Side-chain swaps in a minibinder against a 4'-phosphopantetheinyl transferase

The target was a 4'-phosphopantetheinyl transferase family protein from Eubacterium.

Target sequence: MVDTIIISIAEAKKVSADFFIANYPLRYKRSFQYSNSDDALRCLAVALLLDKAGIKENEVTVDENGKPALKNGGYISISHSGEYCALAVADTPVGVDVEQIGRVDDRIASRFFTETERQWAHGDATRLTVVWTVKEAVAKLDGTGIKMLWNSIDVTPLVNGNELDFNGKKIKAEIKNLDNYILSVCKACTP

Starting binder sequence: SNQDIIELLRSENFNRLLLRAVYGDGEPKDRMIFGLRMVLQVLFPDKPDEVEKIVELYKNDREGFKARLREQLKETYGDDHEEIFQAVMDFEAQ

Computed backbone of the complex, before any changes:
């Protein structure tokens, strides 16, 4: 089971600083490390996502690769891009990615996609973004895929609605189009 | 071409895709580490071990990072190495 929450970063503007200070004080302090105000707002929006999921600040850890995890079991994945922040929570390894349609183009695809992925996308901006967000979600789920050559991961089965067998895990994807953004969630299936 | 790589490294879309990609949530330095790794994989697709050595230098020894990067760029890209080096530095400065 995957519980996915997505919010506009503007929602964090509506929340009192007192809420963040009381409930997510380390993240509140961290938000001042960003020089860009939208990046600071995205940092606070993650706290709001955690609150909506019932996850306390002290329940989240970060591993040696920067991947967030839950102390008491369960898996999470976080993504933010432009106007949106997303959180996925699952009982198995999970990855989420959100991205604005139009940022991924053929030049990026030529360097990061497999031939099969490029053929599936056929230069279409929406399809290019779908491939990118699914590849990102798989990499986040895996936790070790960041160091792999990006074009060695072929997610074409996932974008066609099939399972992908990756690093001993069977993976499924759920893909949504949201106001010129693509949201992709990948979850490992139990054998 | 070498010029196509330089233009890609400086594009806003490329920078935005790479600087926010790692696990979606991290300190500013963690976003840059992922972004630099991806840039280095574009530059040195046949040298994955060298890419990781340069990334480790970035974390621990910034002058060593610059020196090793310049050395590897000269070996691979010849006369264009300084312009590519500057493009990487411009990416890193974001």
């Amino acid at each position: 089971m995957v519980d996915t929450i997505i919010i506009s970063i503007a929602e964090a503007k509506k929340v009192s600083a007192d809420f963040f200070i009381a409930n997510y004080p380390l993240r509140y302090k961290r938000s001042f490390q960003y020089s860009n105000s939208d990046d600071a707002l995205r940092c606070l929006a993650v706290a709001l996502l955690l609150d909506k999921a019932g996850i306390k600040e002290n329940e989240v850890t970060v591993d040696e690769n920067g991947k967030p995890a839950l102390k008491n079991g369960g898996y999470i994945s976080i993504s933010h891009s432009g106007e949106y922040c997303a959180l996925a929570v699952a009982d198995t390894p999970v990855g989420v990615d959100v991205e604005q349609i139009g940022r991924v183009d053929d030049r990026i695809a030529s360097r990061f996609f497999t031939e099969t992925e490029r053929q599936w996308a056929h230069g279409d901006a929406t399809r290019l973004t779908v491939v990118w967000t699914v590849k990102e979600a798989v990499a986040k789920l895996d936790g070790t895929g960041i160091k792999m050559l990006w074009n060695s991961i072929d997610v074409t089965p996932l974008v066609n609605g099939n399972e992908l067998d990756f690093n001993g895990k069977k993976i499924k994807a759920e893909i949504k189009n949201l106001d010129n953004y693509i949201l992709s969630v990948c979850k490992a299936c139990t054998p | 071409s070498n010029q196509d790589i330089i233009e890609l490294l400086r594009s806003e879309n490329f920078n935005r895709l790479l600087l926010r990609a790692v696990y979606g949530d991290g300190e500013p330095k963690d976003r840059m580490i992922f972004g630099l790794r991806m840039v280095l994989q574009v530059l040195f697709p046949d040298k994955p071990d060298e890419v990781e050595k340069i990334v480790e230098l970035y974390k621990n020894d910034r002058e060593g990072f610059k020196a090793r990067l310049r050395e590897q760029l000269k070996e691979t890209y010849g006369d264009d190495h300084e312009e590519i080096f500057q493009a990487v530095m411009d990416f890193e400065a974001q």

Every structure and outcome here was computed, and none was measured in a laboratory.

Arg31Asn, in the binder's third helix, was predicted to bind on par with the starting design. Arginine had formed a salt bridge with target Asp39, whereas the shorter, neutral asparagine found no lasting partner. Binder Leu8 also lost touch with target Arg111. The bridge appeared dispensable, and the start remained the running best.

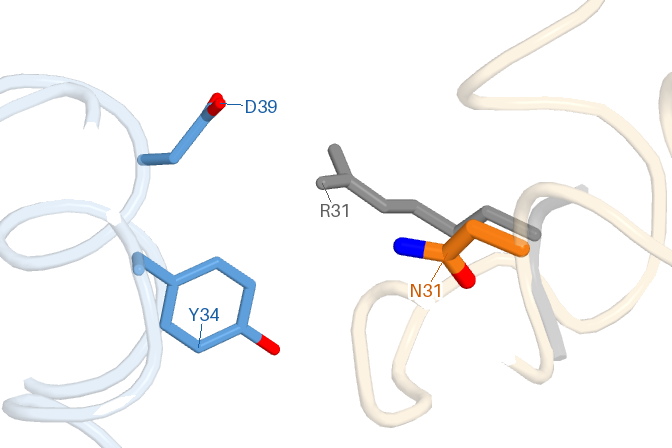
Arg31Asn near target Tyr34 and Asp39, with the old side chain gray, the new one orange and target residues blue. Only one of the repeated predictions is pictured each time, with dashes for its possible hydrogen bonds; only those that persist from model to model count as bonds in the text.

The modelled interaction between the target and the Arg31Trp mutant was essentially unaffected. Tryptophan gave up the bridge to target Asp39 and rested against target Tyr34, an aromatic contact that brought no net gain.

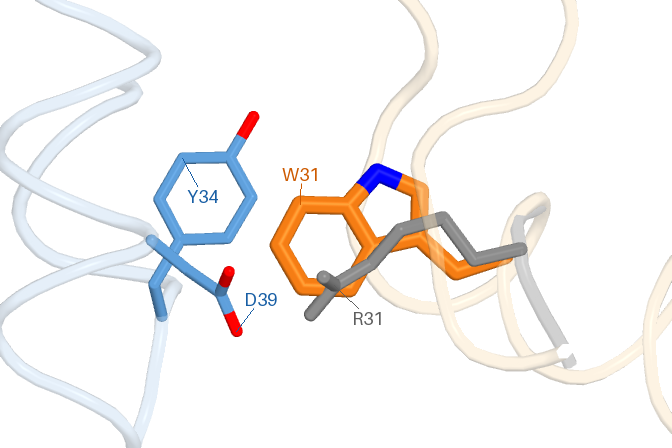
Arg31Trp beside target Tyr34 and Asp39.

Ala21Lys, in the loop after the binder's second helix, amounted to a neutral swap for predicted binding. Alanine had only grazed target Lys140, and lysine made no persistent contact despite its reach.

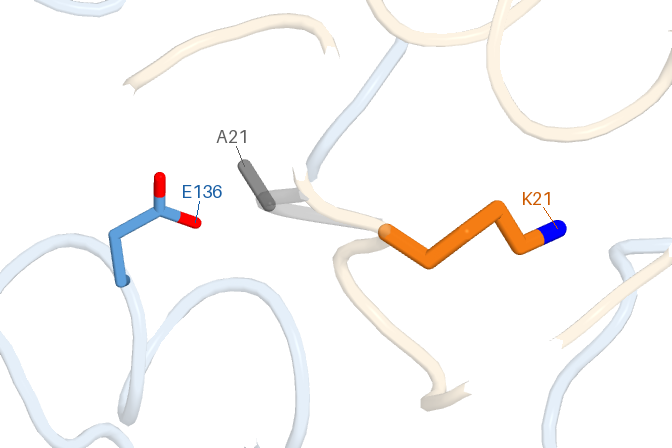
Ala21Lys with target Glu136.

For Asp25Ala, in the same loop, predicted binding moved neither up nor down. Aspartate had formed salt bridges with target Arg27 and Arg30 and leaned on Val46 and Ile78. Alanine instead touched target Pro68 and hydrogen-bonded to Arg30 through its backbone, which may have offset the lost charge pairing.

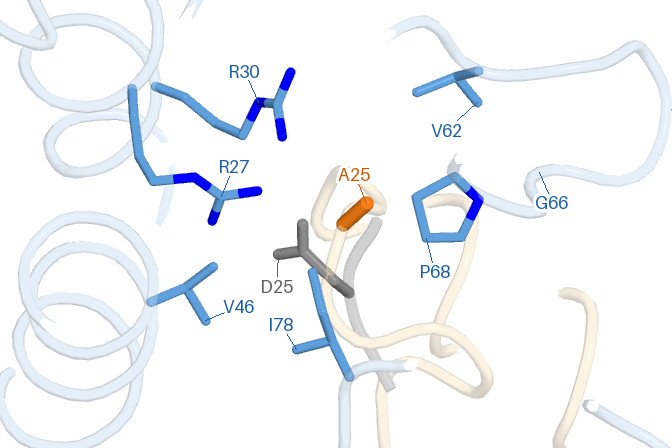
Asp25Ala among target Arg27, Arg30, Val46, Pro68 and Ile78.

Computed binding after Arg31Thr remained comparable. The small polar threonine lost the bridge to target Asp39 and put nothing steady in its place, again suggesting that this position contributed little.

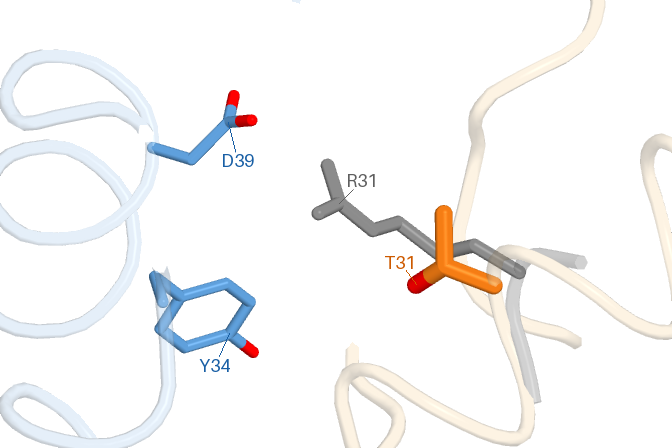
Arg31Thr near target Tyr34 and Asp39.

Tyr23Phe in the binder's loop was predicted to match the running best. Tyrosine had lain against target Asn65 through Pro68, Lys140, Gly143 and Ile146, hydrogen-bonding to the Gly143 backbone. Without the hydroxyl, the ring kept most of these neighbors but lost that bond, Pro68 and Ile146. Binder Leu8 also parted from target Arg111.

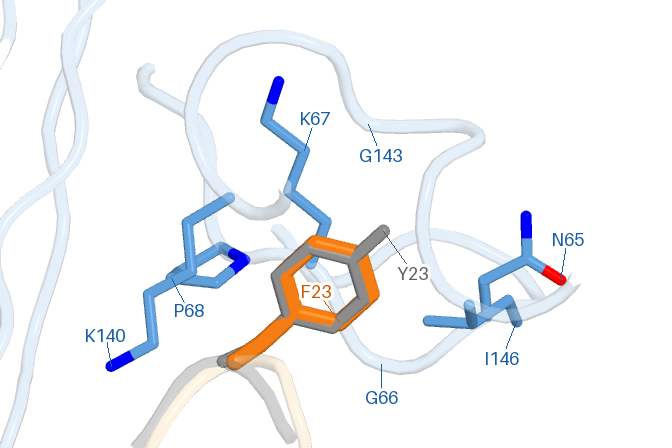
Tyr23Phe among target Asn65 through Pro68, Lys140, Gly143 and Ile146.

The predicted interaction with the Tyr23Ala mutant was also about unchanged. Alanine held none of the ring's contacts. Meanwhile binder Leu18 left target Trp132, and binder Arg20 traded bridges with target Asp97 and Glu99 for pairing with Asp39. The contacts did not explain why so large a deletion was tolerated.

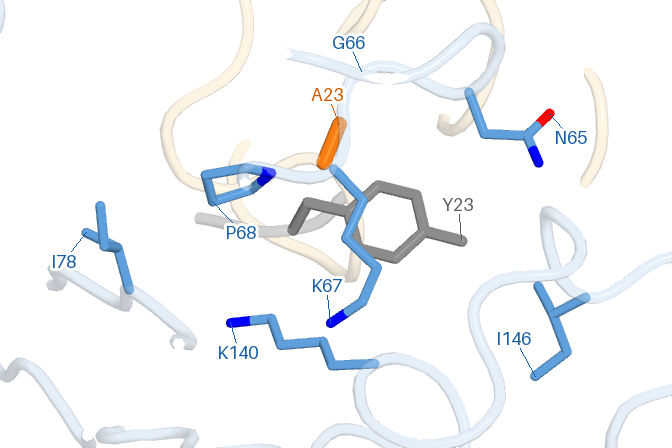
Tyr23Ala with target Asn65 through Pro68, Lys140 and Ile146.

Phe34Asn, in the third helix, was an upgrade to predicted binding and became the running best. Phenylalanine had pressed against target Trp150, while asparagine sat against Ile146. Binder Leu18 shifted from target Trp132 to Phe112, and binder Arg20 moved from target Asp97 and Glu99 to Asp39, near Arg42. That arginine move had also accompanied Tyr23Ala, so it was probably insufficient alone. A smaller, polar side chain may have let the helices settle more favorably.

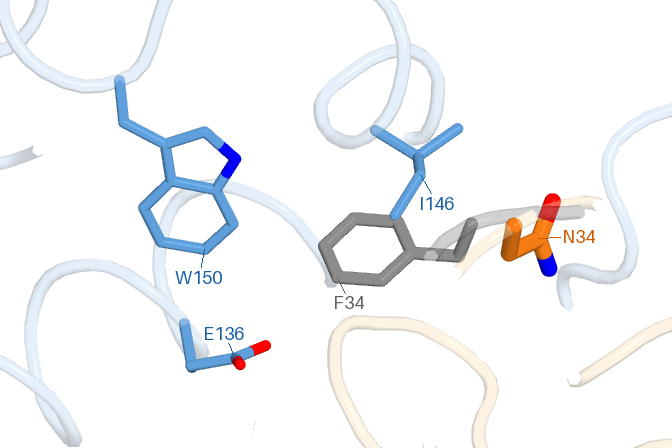
Phe34Asn near target Glu136, Ile146 and Trp150.

With Leu17Trp, in the second helix, predicted binding went sharply downward, and the swap was dropped. Leucine had nestled among target Glu99, Arg103, Val104, Ile108 and Trp132. Tryptophan kept the hydrophobic partners and hydrogen-bonded to Glu99, but it and binder Asn13 lost target Arg103, while binder Leu18 lost target Phe112. The bulky ring probably disturbed the seating of the helix.

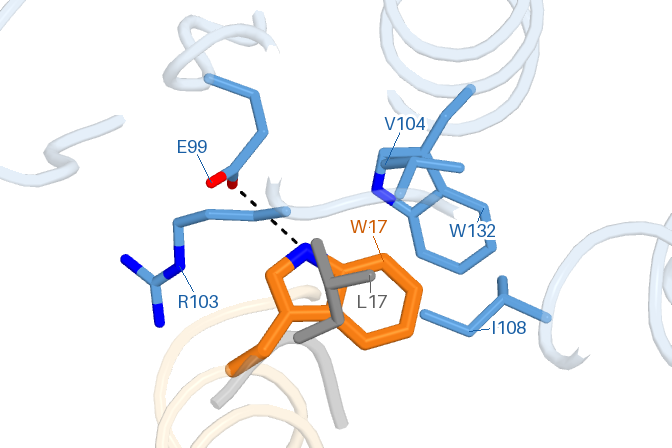
Leu17Trp among target Glu99, Arg103, Val104, Ile108 and Trp132.

Modelled binding after Ala21Asp remained comparable, so alanine stayed. It had only brushed target Glu136, whereas aspartate hydrogen-bonded to target His80. Binder Gly24 gained a backbone bond to target Ile78, but binder Val22 lost its bond to target Glu136, and binder Arg20 left target Asp39 for Glu136. Gains and losses apparently cancelled.

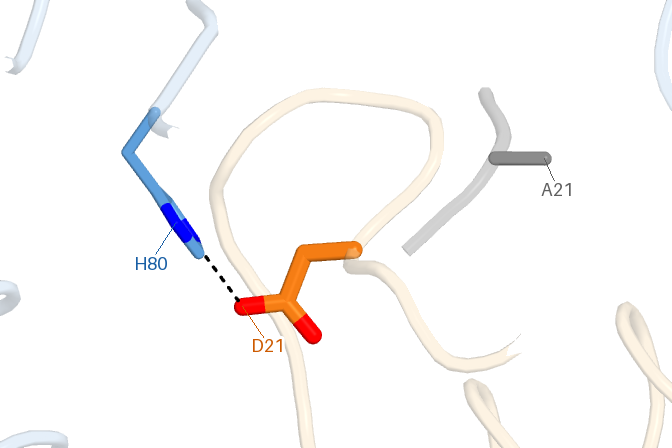
Ala21Asp beside target His80, with the old binder laid onto the new pose.

Leu8Pro, in the first helix, was predicted to give a far poorer binder than the running best. Leucine had lain along target Arg107 and Arg111, while proline scarcely reached Arg107. Binder Ile5, Phe14 and Leu17 lost target Arg111, Phe112 and Arg103, respectively. Proline lacks the backbone hydrogen that helical bonding requires, so a distorted helix could explain these widespread losses.

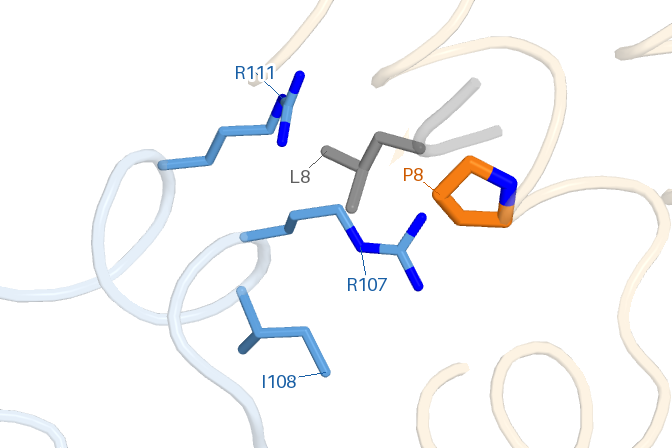
Leu8Pro with target Arg107, Ile108 and Arg111.

The computed interaction between the target and the Ala21Val mutant suffered. Valine lost alanine's faint touch on target Glu136, binder Asp25 lost its hydrogen bond to target His80, and binder Arg20 lost its bridge to target Asp39. Since lysine had been tolerated in the starting design and aspartate in this one, size alone seemed an unlikely cause. Valine's branching next to the backbone may have strained the loop.

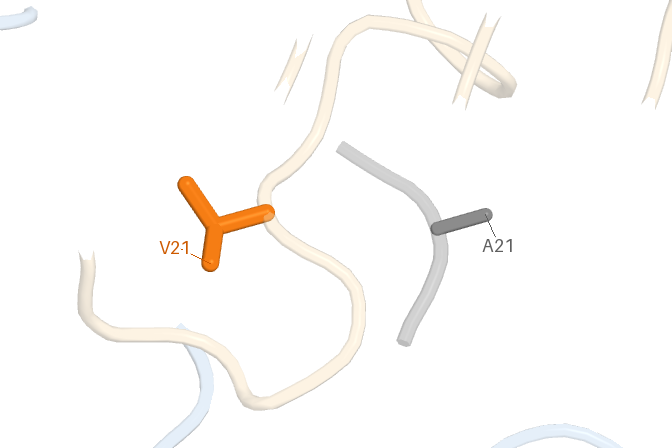
Ala21Val, with the old binder laid onto the new pose and no target residue near enough to draw.

Asp30Val, in the third helix, counted as an upgrade to expected binding and joined Phe34Asn in the running best. Aspartate had lacked a stable partner, but valine rested on target Asn65. Binder Asn34 and Gln41 also gained hydrogen bonds to the backbones of target Asn65 and Met148, respectively. Valine sheds water more easily than a charged group, which may have allowed a closer approach to this target loop.

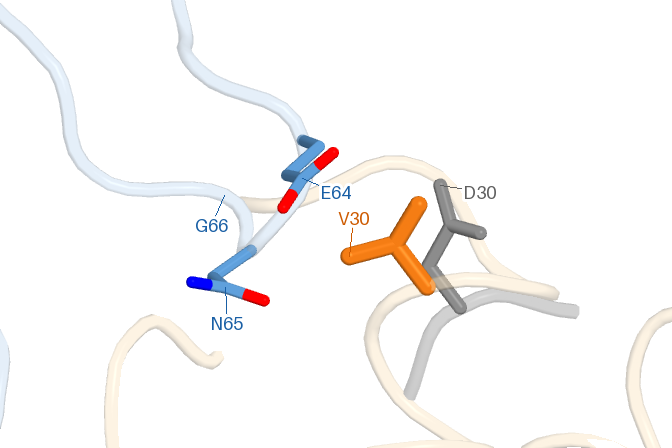
Asp30Val beside target Glu64, Asn65 and Gly66.

For Arg20Leu, in the second helix, predicted binding moved in neither direction, and arginine stayed. It had paired with target Asp39 while sitting near the positive Arg42. Leucine merely skimmed target His80, and binder Tyr23 regained target Pro68. Removing attraction and repulsion together may have left the balance intact.

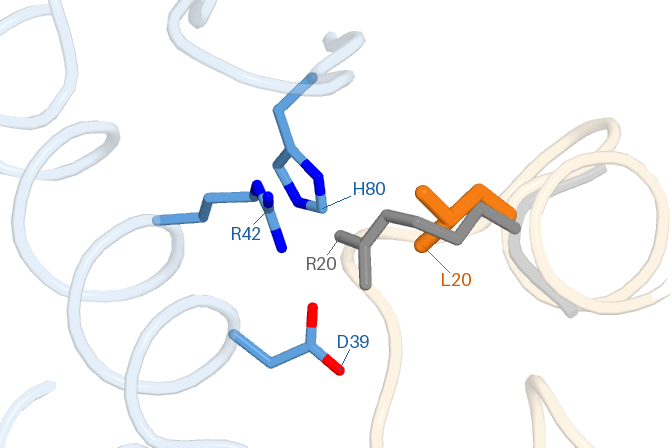
Arg20Leu near target Asp39, Arg42 and His80.

Predicted binding after Asn13Tyr, also in the second helix, deteriorated. Both side chains lay against target Arg103, but with tyrosine present, binder Leu17 lost that residue and binder Arg16 moved from its vicinity toward target Arg42. The larger ring may have crowded its neighbors, and it was not kept.

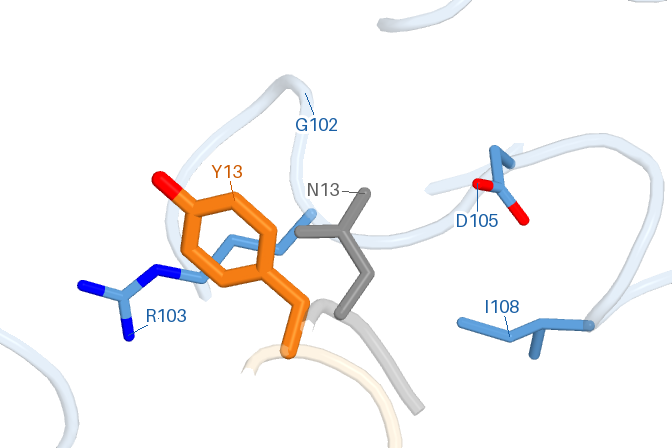
Asn13Tyr with target Gly102, Arg103, Asp105 and Ile108.

Gly26Ala in the binder's loop was predicted to bind better than the running best and was kept. Glycine's backbone had hydrogen-bonded to target Tyr34, whereas alanine's bonded to target Arg30. Binder Val22 gained a backbone bond to target Lys140, although binder Gln41 lost its bond to target Met148. Since the new contacts came from the backbone, the methyl group probably helped by restricting the loop's shape.

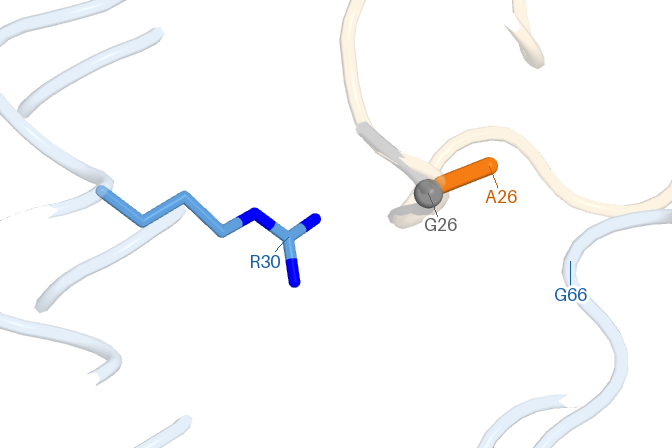
Gly26Ala near target Arg30 and Gly66.

The best design overall combined Gly26Ala, Asp30Val and Phe34Asn. It was predicted to bind far better than the start, with a confidently modelled interface.

Final binder sequence: SNQDIIELLRSENFNRLLLRAVYGDAEPKVRMINGLRMVLQVLFPDKPDEVEKIVELYKNDREGFKARLREQLKETYGDDHEEIFQAVMDFEAQ

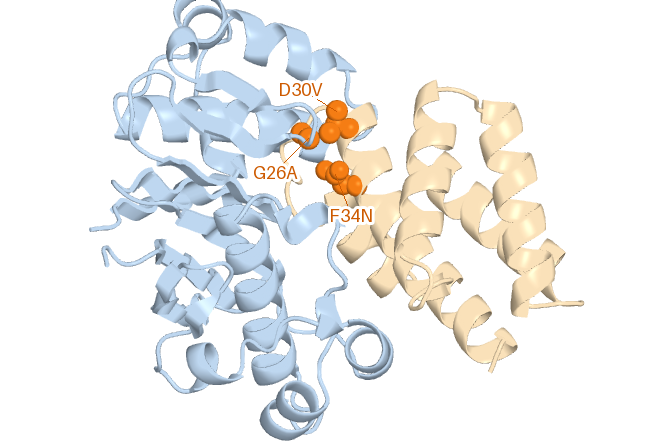
The final complex, with the target pale blue, the binder pale orange and the side chains that differ from the start as orange spheres.

The predictions favored leucine at binder position 8, against target Arg107, Ile108 and Arg111, and at position 17, among target Val104, Ile108 and Trp132. Binder Phe14, Leu18, Met38 and Val42 added hydrophobic cover around target Phe112, though none was varied. Near target Asn65 and Ile146, the preference was for a compact nonpolar residue at binder position 30 and a small polar one at 34, with alanine over glycine at loop position 26.

The salt bridges of binder Arg20, Asp25 and Arg31 and the ring of Tyr23 appeared individually replaceable in the designs where they were tested. The predictions argued against proline at binder position 8, bulky aromatics in place of Asn13 or Leu17, and a branched valine at loop position 21.